Side-chain swaps in a minibinder against Spi-C

The starting design is a 64-residue helical minibinder modelled against the transcription factor Spi-C from Percomorphaceae.

Target sequence: GRRLRLFHFLFEMLQDPSMAHCLSWAPAPPGVFSFSSRNKDQVAALWGQRKGNKRPMTYQKMSRALRNYARSGHIFKVKKKLTYQFSRDTLTSLQKGHG

Starting binder: MEEIGRKILKALRKDPPDLKKAKRYLKALKAMGPSEELDIAMLKNLEVMIKLLKVLYEEEKARQ

The two are predicted to dock like this:
Amino acid sequence: GRRLRLFHFLFEMLQDPSMAHCLSWAPAPPGVFSFSSRNKDQVAALWGQRKGNKRPMTYQKMSRALRNYARSGHIFKVKKKLTYQFSRDTLTSLQKGHG
Amino acid sequence: MEEIGRKILKALRKDPPDLKKAKRYLKALKAMGPSEELDIAMLKNLEVMIKLLKVLYEEEKARQ
């Protein structure tokens, strides 16, 4: 339905310069991003708050959801620590107005 | 510095994103150098994001 999805939330955070110390784009290839090892739990906490969680969410729990996206084709795990990549179709959809 | 960063975000949030303005403001911001509020990592992330949005826009234009 209208539930906020994790990949949409992460894209919003990546567009926010104040969040660059928590997660950021890699220079190449397009759509690759990494979490900061020091600040990754801050991103998870914000996601948990956005979902309405009573308890703080951890990176471990959030990363499990990210790995499940590989099965759906939204986000893939890259062979580098804390690093993931949006699919091109997902990026195009997100850019065309949250789509 | 803060004002320019805000202008970059505003340009990028448009539909379609105003990539010319975003690049111009980023160039101005880089010329001013890093600050406590916008360090080198933030500036690099903004630059990569503008390049990503340009790639996506070019692909969409080519489909028309």

Binder helix 3 supplies most of the interface. Its N45 hydrogen-bonds to the backbone of target W25, its V48 and L52 rest against that tryptophan, and its E59 and E60 form salt bridges with target R88 and K96. From helix 1, binder L9 reaches target P17.

All structures and effects on binding described here are computed predictions, with no laboratory measurement behind them. Each trial makes swaps in the template, the best binder so far.

1. What does L56→Y do, late in helix 3? Predicted binding is greatly reduced. The leucine lies against target L91 and Q95, whereas the tyrosine variant cannot be placed reliably. A large ring with a polar tip may fit poorly against this target helix.

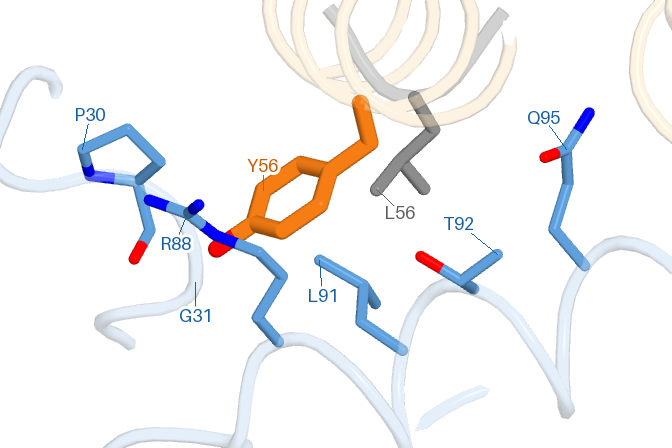
L56→Y, with the old side chain gray, the new one orange, and target P30, G31, R88, L91, T92 and Q95 blue. Dashes in these pictures mark polar contacts in a single prediction; the description keeps to bonds found in a majority of the models.

2. How does L38→K fare, early in helix 3? The modelled interface improves greatly, and this becomes the template. The leucine only grazes target P17, while the lysine lies against target H21. Binder A41 gains contacts with target A20 and H21, although binder M42 loses target S18 and binder L52 loses target L91. A flexible chain with a charged tip may suit this polar edge better.

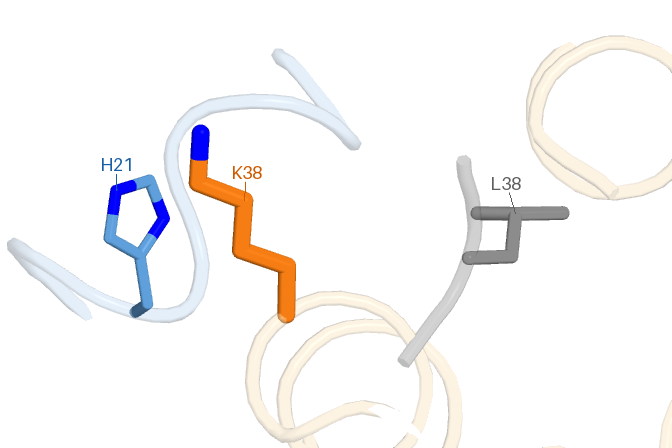
L38→K beside target H21, with the old binder laid onto the new pose.

3. What follows from L52→E in helix 3? Computed binding goes down sharply. The leucine touches target W25 and P30, and with glutamate no dependable binding arrangement emerges. Burying a charge against these largely nonpolar rings is probably costly.

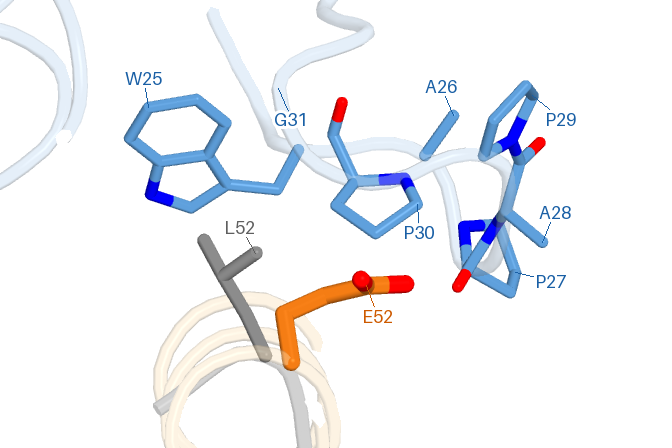
L52→E near target W25, P27 and P30, with the variant laid onto the earlier pose.

4. How does R13→D/M49→F, spanning helices 1 and 3, compare? It ranks far lower. In the template, R13 brushes target Q15 and M49 leans on target W25, but the variant's position is uncertain. Either the reversed charge or the rigid phenyl ring could be responsible.

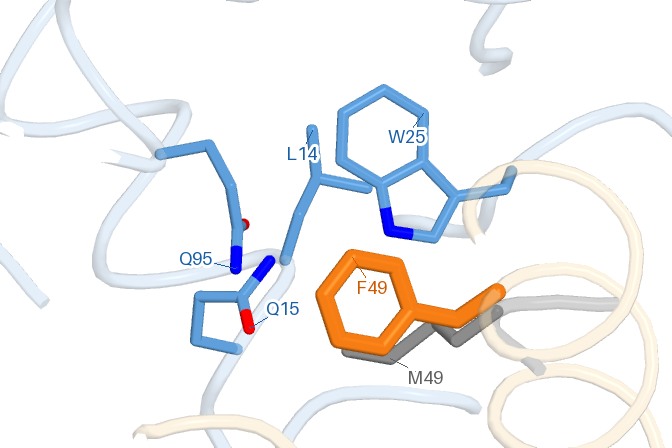
M49→F among target L14, Q15, W25 and Q95, superposed on the earlier pose.

5. What about N45→I, midway along helix 3? The modelled interface deteriorates badly. The asparagine hydrogen-bonds to the backbone of target L14 and W25 and touches target A20 and S24, while the variant has no convincing placement. Isoleucine cannot make those bonds, and it branches close to the backbone, a shape that may be the greater obstacle here.

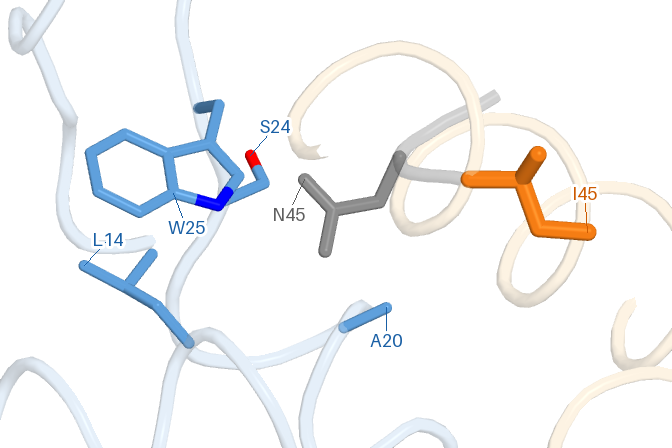
N45→I with target L14, A20, S24 and W25, overlaid on the earlier pose.

6. Where does E59→R/E60→V, near the end of helix 3, leave the design? The pair is predicted to weaken binding severely. The glutamates form salt bridges with target R88 and K96, and the variant does not dock reliably. Removing both negative charges and adding a positive one plausibly disfavors this basic patch, though neither swap can be blamed alone.

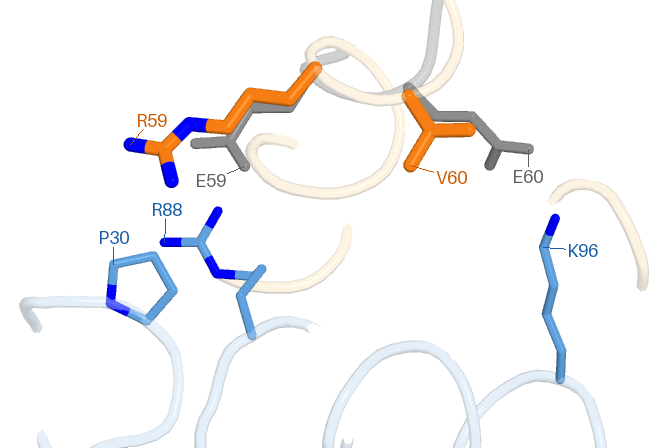
E59→R/E60→V with target P30, R88 and K96, shown on the earlier pose.

7. What comes of V48→N in helix 3? Predicted binding is improved, and the swap is carried forward. Asparagine keeps the valine's contacts with target W25 and P27, adds target A26, and hydrogen-bonds to the W25 backbone. Binder L52 also regains target L91, and binder V55 meets target P30. A compact polar group seems well suited to the spot where the target's strand becomes a loop.

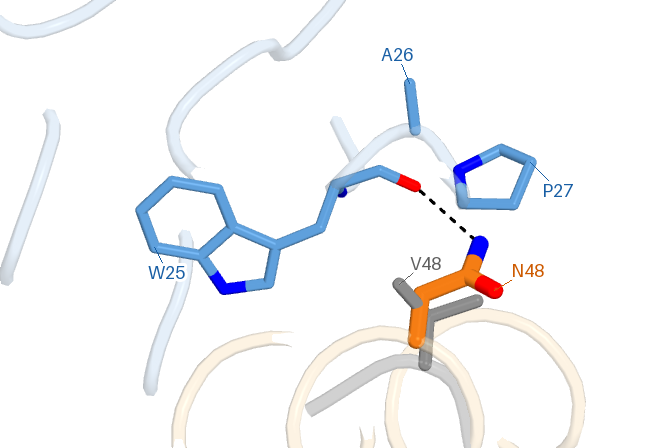
V48→N beside target W25, A26 and P27.

8. Does A41→I in helix 3 make a difference? Computed binding goes down. Alanine touches target A20 and H21, but isoleucine keeps only A20. Binder K38 also leaves H21, binder E37 loses a salt bridge to target R38, and binder N45 loses its bond to target L14. The added bulk probably nudges this end of the helix away.

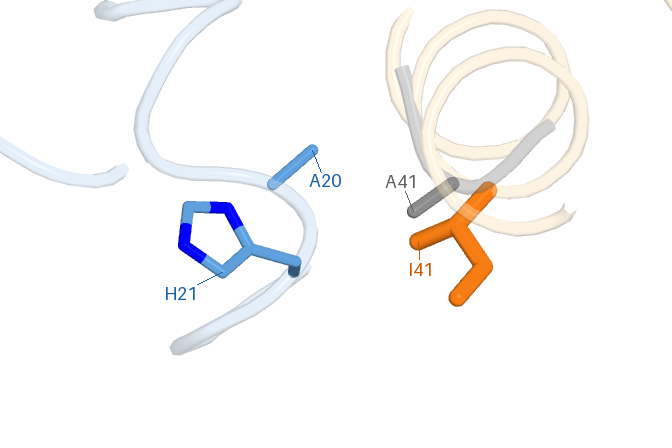
A41→I next to target A20 and H21.

9. How does the template respond to N48→W? The variant ranks far lower. Tryptophan still touches target W25, A26 and P27, but the hydrogen bond to the W25 backbone disappears. That loss need not explain so large a drop, since the bulky ring may itself be hard to accommodate beside the loop.

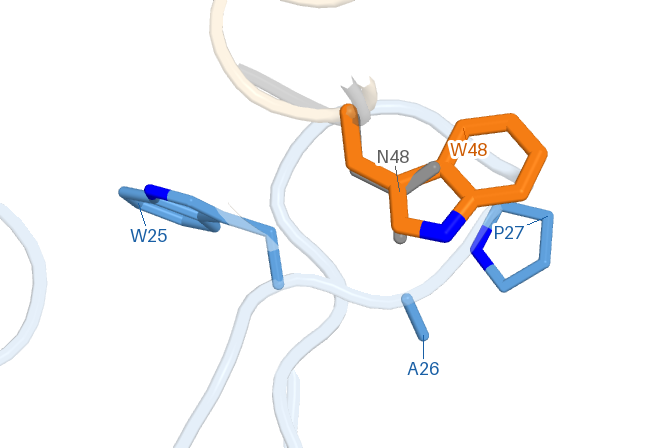
N48→W with target W25, A26 and P27.

10. What is the effect of E60→Y? Predicted binding is essentially unchanged, and the template stays. Here the glutamate only skims target K96, and the tyrosine finds no lasting partner, while binder L52 slips off target L91. The charge at position 60 appears dispensable in this setting.

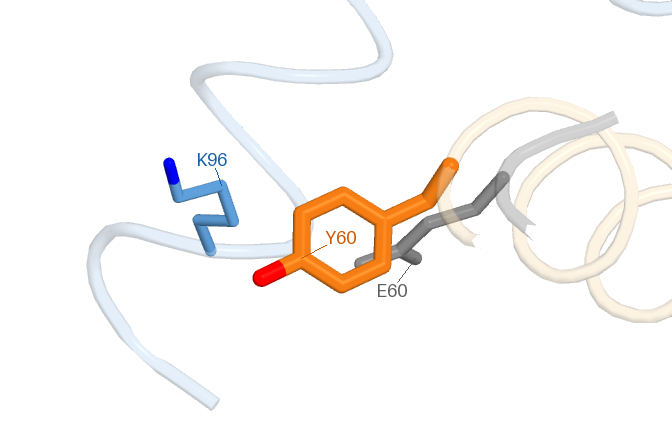
E60→Y near target K96.

11. What happens with E2→L/L9→V, both in helix 1? The design ranks higher, and both swaps enter the template. Where the glutamate hardly reaches target S18, the leucine settles against target P17 and S18. Binder V9 retains P17 and adds target Q15. Better nonpolar coverage around the proline is a likely reason, but the two contributions cannot be separated.

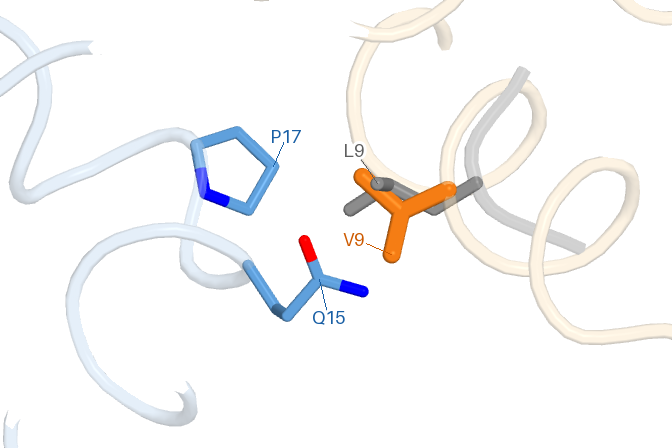
L9→V beside target Q15 and P17.

12. How does N45→M compare? Computed binding holds about level, so N45 is retained. Methionine gives up the hydrogen bonds to the backbone of target L14 and W25, but lies against target A20, S24 and W25. Its packing may compensate for the bonds, and the contrast with isoleucine suggests that shape matters more here than polarity.

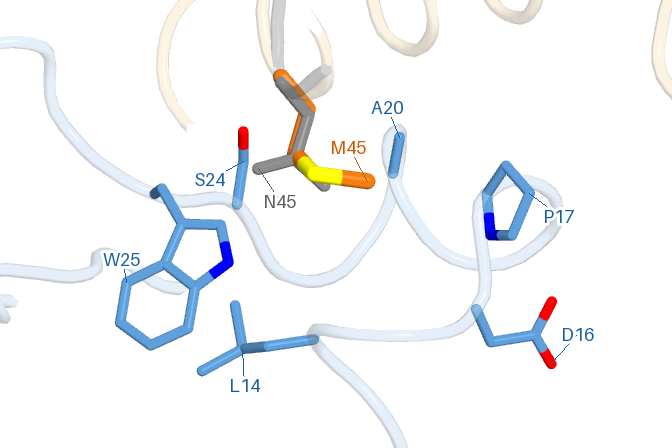
N45→M among target L14, A20, S24 and W25.

13. What does M49→V/E60→I do in helix 3? Predicted binding is sharply reduced. The template's M49 contacts target Q15 and W25, and its E60 pairs with target K96, whereas the variant has no trustworthy placement. Since position 60 tolerates tyrosine, valine's short reach at 49 is a reasonable suspect, though neither swap is tested alone.

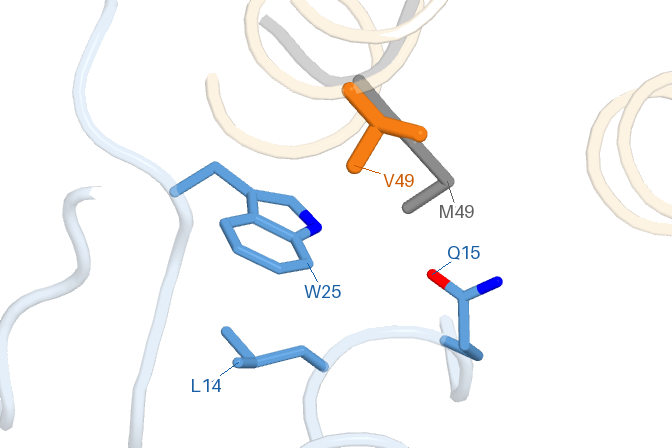
M49→V with target L14, Q15 and W25, laid onto the earlier pose.

14. And V9→I/R13→K in helix 1? It ranks about the same, leaving the template in place. Isoleucine touches target Q15 and P17 just as valine does. The arginine rests on target H98, while the lysine merely brushes Q15. Both swaps preserve side-chain character, which may explain the tolerance.

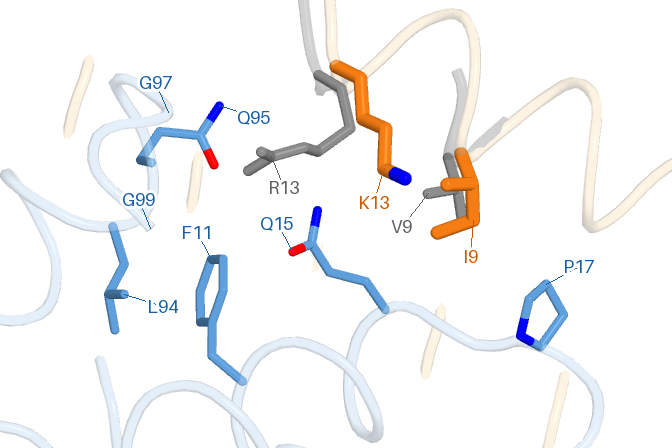
V9→I/R13→K with target residues including Q15, P17 and Q95.

15. What results from N48→D? Predicted binding is about unchanged, and N48 stays. Aspartate keeps target A26 and P27 but loses both the packing and the hydrogen bond with target W25. That bond therefore looks optional, pointing to size as the likelier problem with tryptophan at this position.

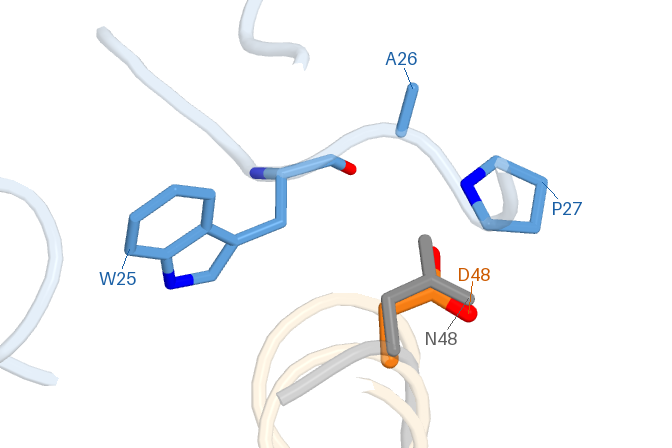
N48→D alongside target W25, A26 and P27.

16. How does M42→G in helix 3 fare? The modelled interface deteriorates, so M42 remains. Methionine covers target P17, while glycine scarcely reaches P17 or target A20. Binder L46 picks up contact with the proline, but binder L2 loses it. Reduced nonpolar coverage and glycine's tendency to loosen helices could both contribute.

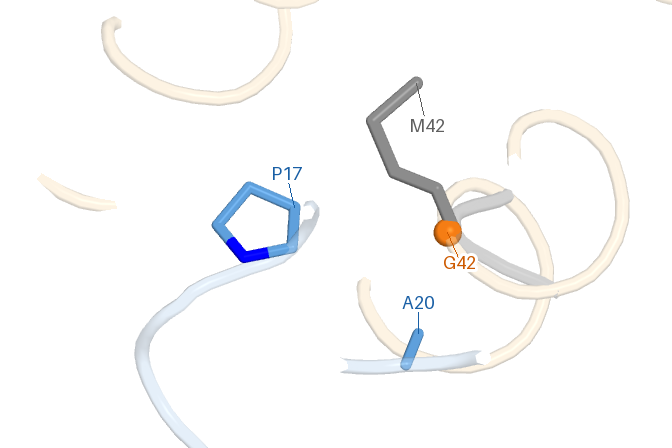
M42→G near target P17 and A20.

The best design overall is the template from trial 11, carrying E2→L/L9→V/L38→K/V48→N. It ranks far higher than the start, and its interface is predicted with confidence.

Final binder: MLEIGRKIVKALRKDPPDLKKAKRYLKALKAMGPSEEKDIAMLKNLENMIKLLKVLYEEEKARQ

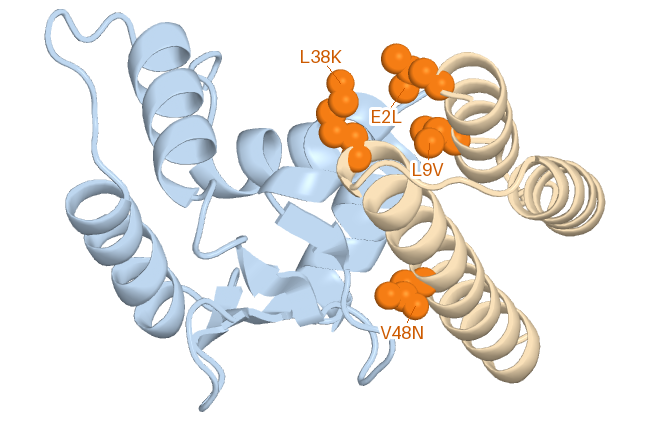
The whole final complex, with the target pale blue, the binder pale orange, and side chains that differ from the start as orange spheres.

The predictions favor a binder whose helix 3 lays nonpolar side chains along the target: M42 on target P17, M49 on target Q15 and W25, L52 on target W25, P30 and L91, and L56 on target L91. Beside target A20 and H21, they favor a small residue at binder position 41 and lysine at 38. Along the target's strand, binder position 45 accepts asparagine or methionine, and 48 does best with compact, polar asparagine or aspartate. In helix 1, leucine at 2 together with valine or isoleucine at 9 suits target P17. Binder E59 and E60 complement target R88 and K96, although E60 can give way to tyrosine.

The predictions disfavor isoleucine at binder positions 41 and 45, glycine at 42, large rings at 48 and 56, and a negative charge at 52. Replacing M49 or removing both E59 and E60 also looks risky, though that evidence comes only from paired swaps.